User: I have a target and a starting antibody Fv, and I want to learn what makes a binder better here. The target is a nuclear transport factor 2 family protein from Glutamicibacter: MQVDIPGNCGNAPRHQIIIGIIEALHAKDLQALHERCAEDVRWEIAGSGKITGFEAIAQWAKSGTPTDSLKFSSVLTHGKEGSVDGICTDDSGASTHFSHVFQFASAGKNAKLKAVRSYFIPAAS
The starting binder, VH then VL: VH: QVQLTESGPGLVAPSQSLSITCTVSGFSLTSYQVHWVRQPPGKGLEWLVVIWYNGGTYYNSALKSRLSISKDNSKSQVFLKMNSLQTDDTAMYYCARLDGSGYWGQGTTLTVSS VL: DIELTQSPATLSVTPGDSVSLSCRASQSNKGAVHWYQQKSHESPRLLIKYGKTLQSGIPSRFSGSGSGTDFTLSINSVETEDFGMYFCQQEGKNPDTFGGGTKLEIK

In silico complex, binder last:
Amino acid sequence: MQVDIPGNCGNAPRHQIIIGIIEALHAKDLQALHERCAEDVRWEIAGSGKITGFEAIAQWAKSGTPTDSLKFSSVLTHGKEGSVDGICTDDSGASTHFSHVFQFASAGKNAKLKAVRSYFIPAAS
Amino acid sequence: QVQLTESGPGLVAPSQSLSITCTVSGFSLTSYQVHWVRQPPGKGLEWLVVIWYNGGTYYNSALKSRLSISKDNSKSQVFLKMNSLQTDDTAMYYCARLDGSGYWGQGTTLTVSS
Amino acid sequence: DIELTQSPATLSVTPGDSVSLSCRASQSNKGAVHWYQQKSHESPRLLIKYGKTLQSGIPSRFSGSGSGTDFTLSINSVETEDFGMYFCQQEGKNPDTFGGGTKLEIK
Repeated sequence: MQVDIPGNCGNAPRHQIIIGIIEALHAKDLQALHERCAEDVRWEIAGSGKITGFEAIAQWAKSGTPTDSLKFSSVLTHGKEGSVDGICTDDSGASTHFSHVFQFASAGKNAKLKAVRSYFIPAAS
Repeated sequence: QVQLTESGPGLVAPSQSLSITCTVSGFSLTSYQVHWVRQPPGKGLEWLVVIWYNGGTYYNSALKSRLSISKDNSKSQVFLKMNSLQTDDTAMYYCARLDGSGYWGQGTTLTVSS
Repeated sequence: DIELTQSPATLSVTPGDSVSLSCRASQSNKGAVHWYQQKSHESPRLLIKYGKTLQSGIPSRFSGSGSGTDFTLSINSVETEDFGMYFCQQEGKNPDTFGGGTKLEIK
């Protein structure tokens, strides 16, 4: 999986954390996801539904198509919140625009992820 | 709390078919996967099949021609069927969540004997 | 399929000894490895999840480490209730697979 990150995003610890969560999601890296997530983490997928608990989120991550490339456009953090957007391409060549909004348990760098709200928009073929 | 409970026939003759039911409580089959695993006496664990939250399935390739899994979400039940039983199918049969949650049933013994 | 190779097959120790049990995967599963203890006539009991996270209610003398292909379960100062079978399991790639087990027995 190829990953492209904007050149000015590498310095803030929380930027690296939220990028890493999305990388782990697409790489199906369950150990990396588990390290960052609270056991009762909630993941809302706009227009689709809500997934509650780490084990259910891990199952959702495993069920996705393989990702060939992951390109981040914006990476933003403030307090206990953060967001990213970008575009991903699967192994069939289909692309999806994404946006994720993150909520952590606290503003501390070791805080666990409590909630995510995600938006996925298929790119026109 | 979370529980899984297997029920099955116990003793079955060779060439017959097996039907085992896993009844779950404390979680929804629309949110979590359930696996079947067997353990012959004195031996290790053999993974058999999974049914995912969305109804998708994956089978042990060596046993796929003889296995069938289904579920009834509203009854909180998962069903395992196995055809053409032989004596080496004698084992403890478990239903379990293998997703790092640690929930296993107590198991049900199947003996295949004349 | 990912093959899990556990070693040693049998480990004979005296209570109070510290031990390490190995689980090696034939290919990387991104650390989606779980460790179970199984005593005679019981269902497997989860000890360690995702290679390193101690399950709630498990004594702190148990620990897990590793990632990629090499995973280790460690027991610091083995107690008499720790004797039994130990299995690793992976869920990182279908089908899920189990290691062949390590028997921990009294010397």

Reply: Numbering runs sequentially along each chain. No measured affinities support anything below: structures and binding outcomes alike are computed.

User: Where does the starting binder sit?

Reply: On two neighbouring patches. VL covers the target's helix around Leu30, Gln31 and His34, with Tyr50 packing on Leu30, His34 and Phe54. Its Lys49 and Lys52 pair with the target's acidic Glu39 and Glu35, and its Glu91 with Lys62. VH covers the stretch from Glu55 to Ser63: Tyr32 packs on Glu55 and Ala56, Gln33 hydrogen-bonds to Gln59, and Asp99 lies against Glu55.

User: Start with VL A32L. Ala32 is in CDR-L1 and packs on the target's Leu30. What is the effect on binding?

Reply: Negative, and the predicted loss is large. The incumbent stays. Leu32 has no reliably modelled placement, so its contacts can't be read. Perhaps the larger side chain is too bulky for a spot that Ala fills.

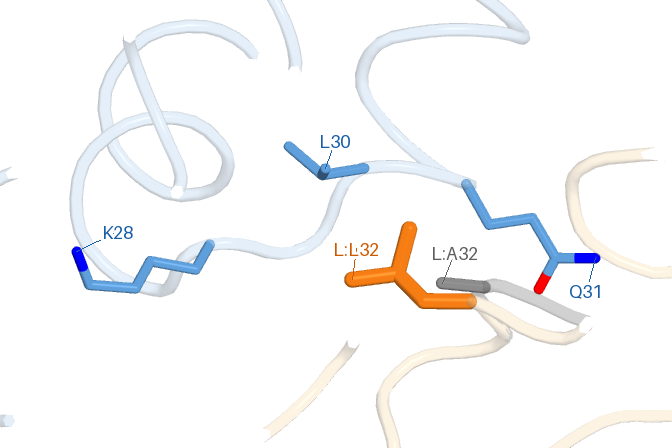
VL A32L near target Lys28, Leu30 and Gln31, with the old side chain in gray, the new one in orange and the target in blue. In every panel, a dashed line is a polar contact in that particular model; the text goes by what most predictions agree on, which may be fewer bonds.

User: Next, a paired candidate in VL: G31K and T53I. Gly31 (CDR-L1) only brushes the target's Gln31, while Thr53 (CDR-L2) packs on His34. Could the pair give a tighter hold?

Reply: No, a much looser hold is predicted, and the incumbent remains. Neither new residue is placed with confidence. One change adds a long positive charge and the other trades a polar side chain for a greasy one; the result can't say which does the harm.

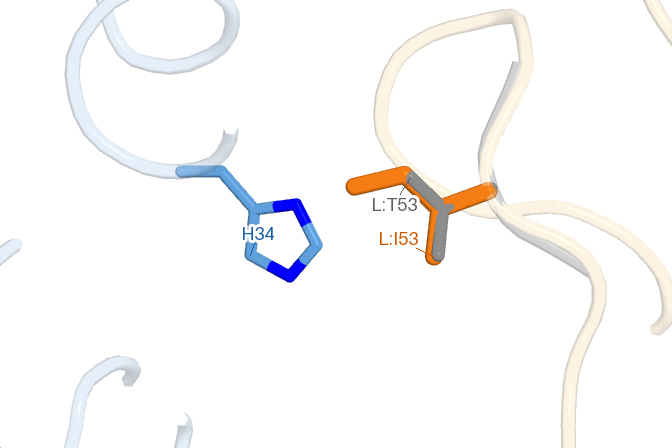
VL T53I beside target His34, with the variant laid onto the earlier design's pose.

User: Now VH CDR-H1, with S31N and Y32F together. Ser31 has no steady target contact; Tyr32 packs on Glu55 and Ala56. Is the pair an upgrade?

Reply: Yes, a plain upgrade by prediction, and both changes carry forward. Phe32 keeps the packing on Glu55 and Ala56, while Asn31 just grazes Gln59. Phe retains the aromatic ring without the polar hydroxyl, which may suit this contact, but the credit can't be divided between the two.

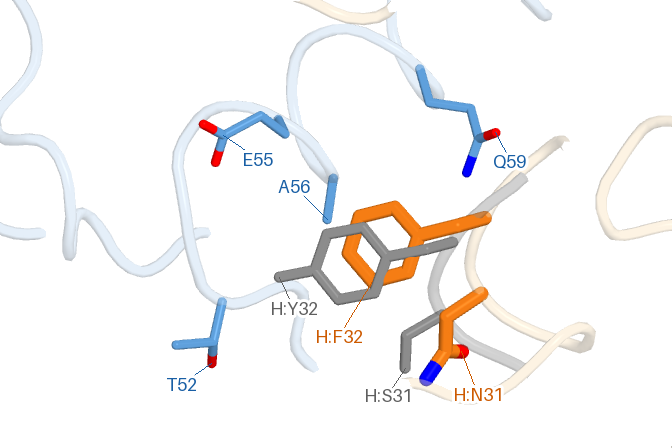
VH Y32F and S31N near target Thr52, Glu55, Ala56 and Gln59.

User: From that incumbent, take VH R97A with VL G51P. Arg97 (CDR-H3) lightly touches the target's Glu55, and Gly51 (CDR-L2) lightly touches Gln31. In which direction does the pair push binding?

Reply: Sharply downward, according to the prediction, so neither change is kept. The model settles on no trustworthy position for either residue. Ala97 gives up a positive charge near an acidic Glu, and Pro51 may stiffen its loop; either could contribute.

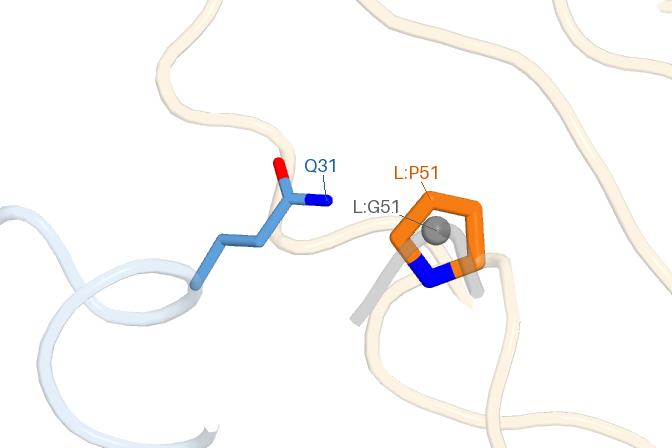
VL G51P near target Gln31.

User: Then VH D99L, alone. Asp99 sits in CDR-H3 and packs on the target's Glu55. What is the net effect on binding?

Reply: A large net gain in predicted binding, and Leu99 joins the incumbent. It packs on Ala58 and Gln59 instead. Around it, VH Gln33 gains a hydrogen bond to Glu55 and Trp52 packs on Gln59 and Ser63, while VH Tyr53 lets go of Ser63 and VL Glu91 loses its salt bridge with Lys62. A likely reason is that the change removes a negative charge beside an acidic Glu and supplies a greasy side chain.

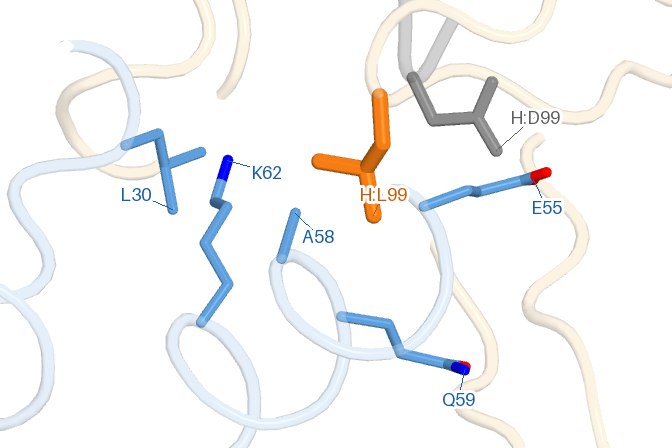
VH D99L near target Leu30, Glu55, Ala58, Gln59 and Lys62.

User: Back to VL: Y50H, in CDR-L2, where Tyr50 packs on Leu30, His34 and Phe54. The effect?

Reply: Negative, with a large predicted drop; Tyr50 stays. His50 still packs on His34 and Phe54 but no longer on Leu30. Thr53 gains a hydrogen bond to His34 and Glu91 packs on Leu30, yet these don't make up for it. The smaller, more polar ring probably covers the greasy surface less well.

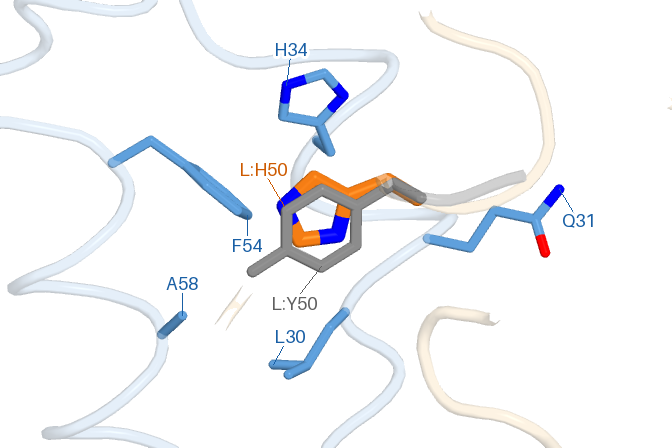
VL Y50H near target Leu30, Gln31, His34, Phe54 and Ala58.

User: Consider VH Y53S with L99G. Tyr53 (CDR-H2) packs on Gln59 and hydrogen-bonds to it through its backbone; Leu99 packs on Ala58 and Gln59. Could this pair tighten the hold?

Reply: No, the predicted hold is looser, and the incumbent is unchanged. Ser53 and Gly99 both lack steady target contact, and Trp52 also loses its packing on Gln59. VH Ser101 picks up a hydrogen bond to Glu55. Losing two sizeable side chains plausibly costs packing, though the shares are unclear.

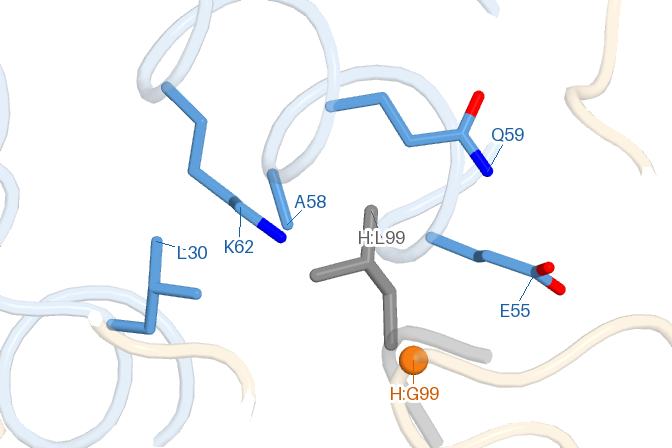
VH L99G near target Leu30, Glu55, Ala58, Gln59 and Lys62.

User: What about VH N31S with VL G51I? Asn31 now makes a backbone hydrogen bond to Gln59, and Gly51 has no steady contact. Is it an upgrade?

Reply: Yes, a plain upgrade is predicted, and both changes are carried forward. Ser31 keeps the backbone bond, and VL Ile51 newly packs on the target's Gln31. VL Lys52 loses its salt bridge with Glu35. The added side chain at 51 may help by covering more surface, but the two changes aren't separated.

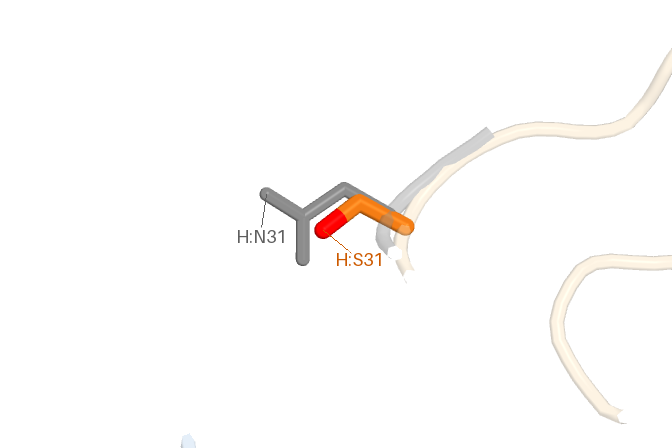
VH N31S, with no target residue close enough to be drawn.

User: Now VH W52I with VL E91Q. Trp52 (CDR-H2) packs on Gln59, Lys62 and Ser63; Glu91 (CDR-L3) makes a backbone hydrogen bond to Lys62. Which way does binding go?

Reply: Far downward in the prediction, so the incumbent holds. The whole pose shifts. Ile52 reaches only Gln59, while Gln91 keeps the backbone bond; VH Phe32 no longer packs on Glu55. Ile is smaller than Trp and may cover too little, but the pairing leaves that unproven.

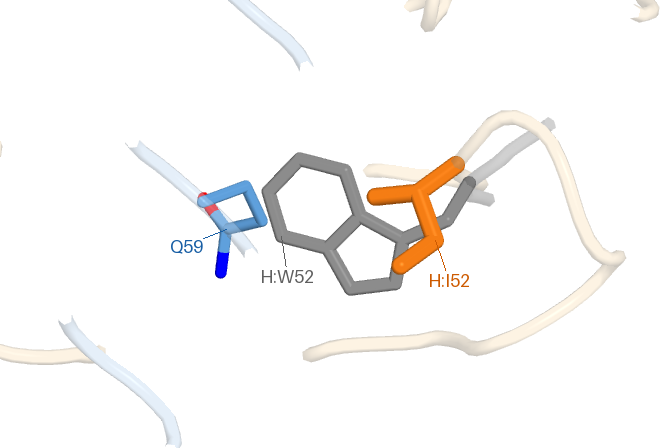
VH W52I near target Gln59, with the old binder laid onto the new pose.

User: Another VH pair: F32T and Y53R. Phe32 packs on Glu55, and Tyr53 packs on Gln59 with a backbone hydrogen bond to it. What is the net effect?

Reply: A large net loss in expected binding; neither change is kept. The modelled placement is too uncertain to give contacts for Thr32 or Arg53. Both changes remove an aromatic ring, which may matter, but this candidate can't show which one counts.

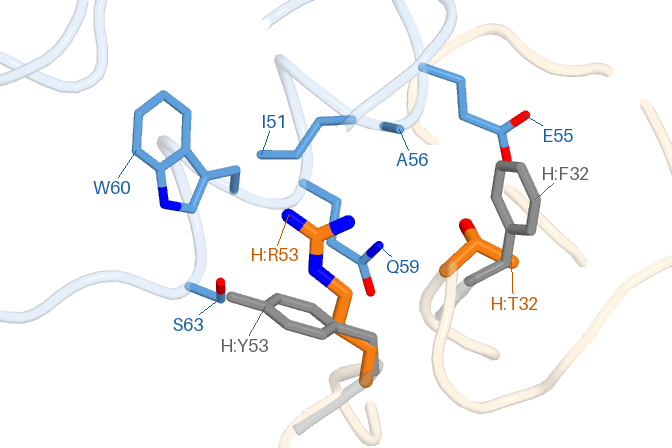
VH Y53R and F32T near target Ile51, Glu55, Ala56, Gln59, Trp60 and Ser63, with the variant laid onto the earlier design's pose.

User: Try VL Y50D with N94H. Tyr50 now packs on Leu30, Gln31, His34 and Phe54 and has a backbone hydrogen bond to Gln31; Asn94 (CDR-L3) skims Lys62. The effect?

Reply: Negative, and heavily so by prediction. The incumbent stands. Neither replacement is confidently positioned. Asp50 swaps a large aromatic for a small charged group beside greasy Leu30 and Phe54, a likely problem, though N94H may add to it.

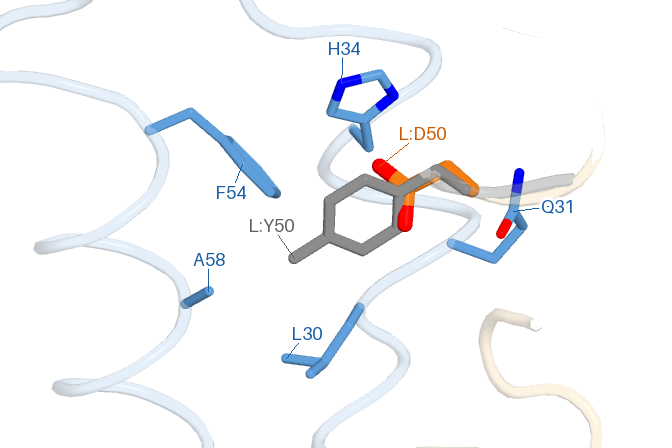
VL Y50D near target Leu30, Gln31, His34, Phe54 and Ala58, with the variant laid onto the earlier design's pose.

User: And VL Y50S by itself, replacing that same Tyr50 and its contacts? Could it hold tighter?

Reply: No, a far looser hold is predicted, and Tyr50 remains. Ser50 packs on His34 and hydrogen-bonds to it, but contact with Leu30, Gln31 and Phe54 is gone. The nearby Ile51 packing and Ala32 backbone bond, both to Gln31, go too. Ser is probably too small to fill Tyr's place.

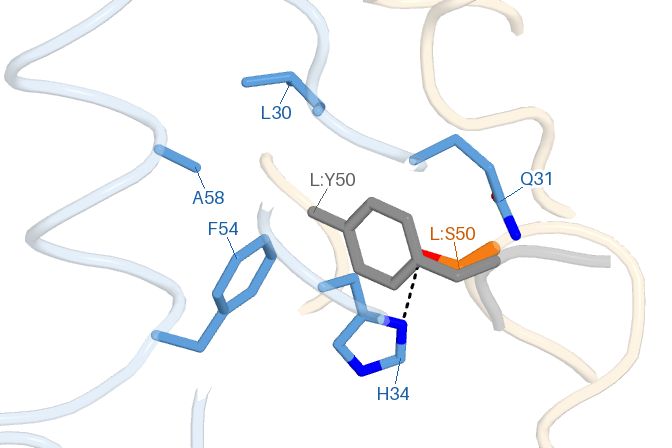
VL Y50S near target Leu30, Gln31, His34, Phe54 and Ala58.

User: Return to VH 99 with L99Q. Leu99 packs on Ala58 and Gln59. Is Gln an upgrade?

Reply: No, a severe downgrade by prediction; Leu99 stays. Yet Gln99 packs on Glu55, Ala58 and Gln59 and hydrogen-bonds to Gln59 and Lys62. VH Gln33 loses its hydrogen bonds to Glu55 and Gln59, and Ser31 its bond to Gln59. The contacts don't clearly explain so large a fall; the cost of burying a polar side chain is one possibility.

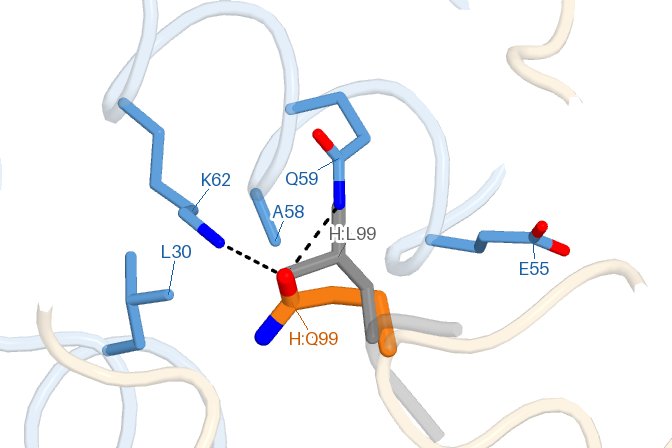
VH L99Q near target Leu30, Glu55, Ala58, Gln59 and Lys62.

User: Finally for VH 53, Y53S alone. Tyr53 packs on Gln59 and makes a backbone hydrogen bond to it. Which way does it push binding?

Reply: Nowhere; predicted binding stays about level, so the incumbent is retained. Ser53 keeps the backbone bond and adds a side-chain hydrogen bond to Gln59, which may offset the lost ring. VL Asp96 loses its salt bridge with Lys62, while Asn94 gains a hydrogen bond there.

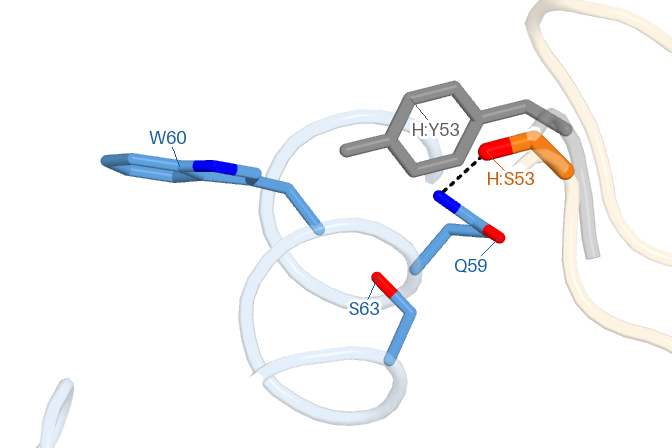
VH Y53S near target Gln59, Trp60 and Ser63.

User: Which design is best overall?

Reply: The incumbent with VH Y32F, VH D99L and VL G51I; VH 31 is back to its original Ser. Its predicted improvement over the start is large. The sequences, VH then VL: VH: QVQLTESGPGLVAPSQSLSITCTVSGFSLTSFQVHWVRQPPGKGLEWLVVIWYNGGTYYNSALKSRLSISKDNSKSQVFLKMNSLQTDDTAMYYCARLLGSGYWGQGTTLTVSS VL: DIELTQSPATLSVTPGDSVSLSCRASQSNKGAVHWYQQKSHESPRLLIKYIKTLQSGIPSRFSGSGSGTDFTLSINSVETEDFGMYFCQQEGKNPDTFGGGTKLEIK

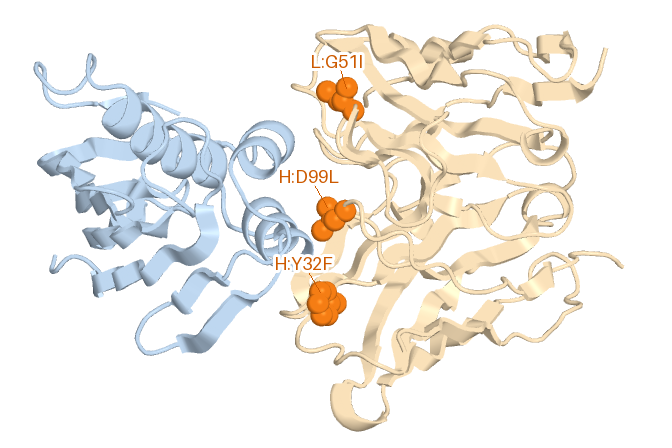
The whole complex, target in pale blue and binder in pale orange, with side chains that differ from the start as orange spheres.

User: So what does this target want from a binder?

Reply: The predictions favor a large aromatic at VL 50, against Leu30, His34 and Phe54: Tyr beats His and Ser outright, and Asp fails alongside N94H. At VH 99 they favor greasy Leu, facing Ala58 and Gln59; Asp and Gln are much worse, and Gly fares worse when paired with Y53S.

Other lessons are softer. Phe at VH 32 and Ile at VL 51 each arrive in a favorable pair, while Thr and Pro there appear in failing ones. Trp at VH 52 offers broad packing on Gln59, Lys62 and Ser63, and its loss is tested only alongside E91Q. VL 32 favors small Ala over Leu. VH 53 tolerates Tyr or Ser, and VH 31 gives no clear preference between Ser and Asn.

For charge, the best model pairs VH Arg97 with Glu55, VL Lys49 with Glu39 and VL Asp96 with Lys62. Keeping such opposite-charge pairs is sensible, though none is tested alone. What to avoid is a negative charge at VH 99 beside Glu55, a small or polar replacement for VL Tyr50, and judging a change by its number of contacts: L99Q gains several and still falls far.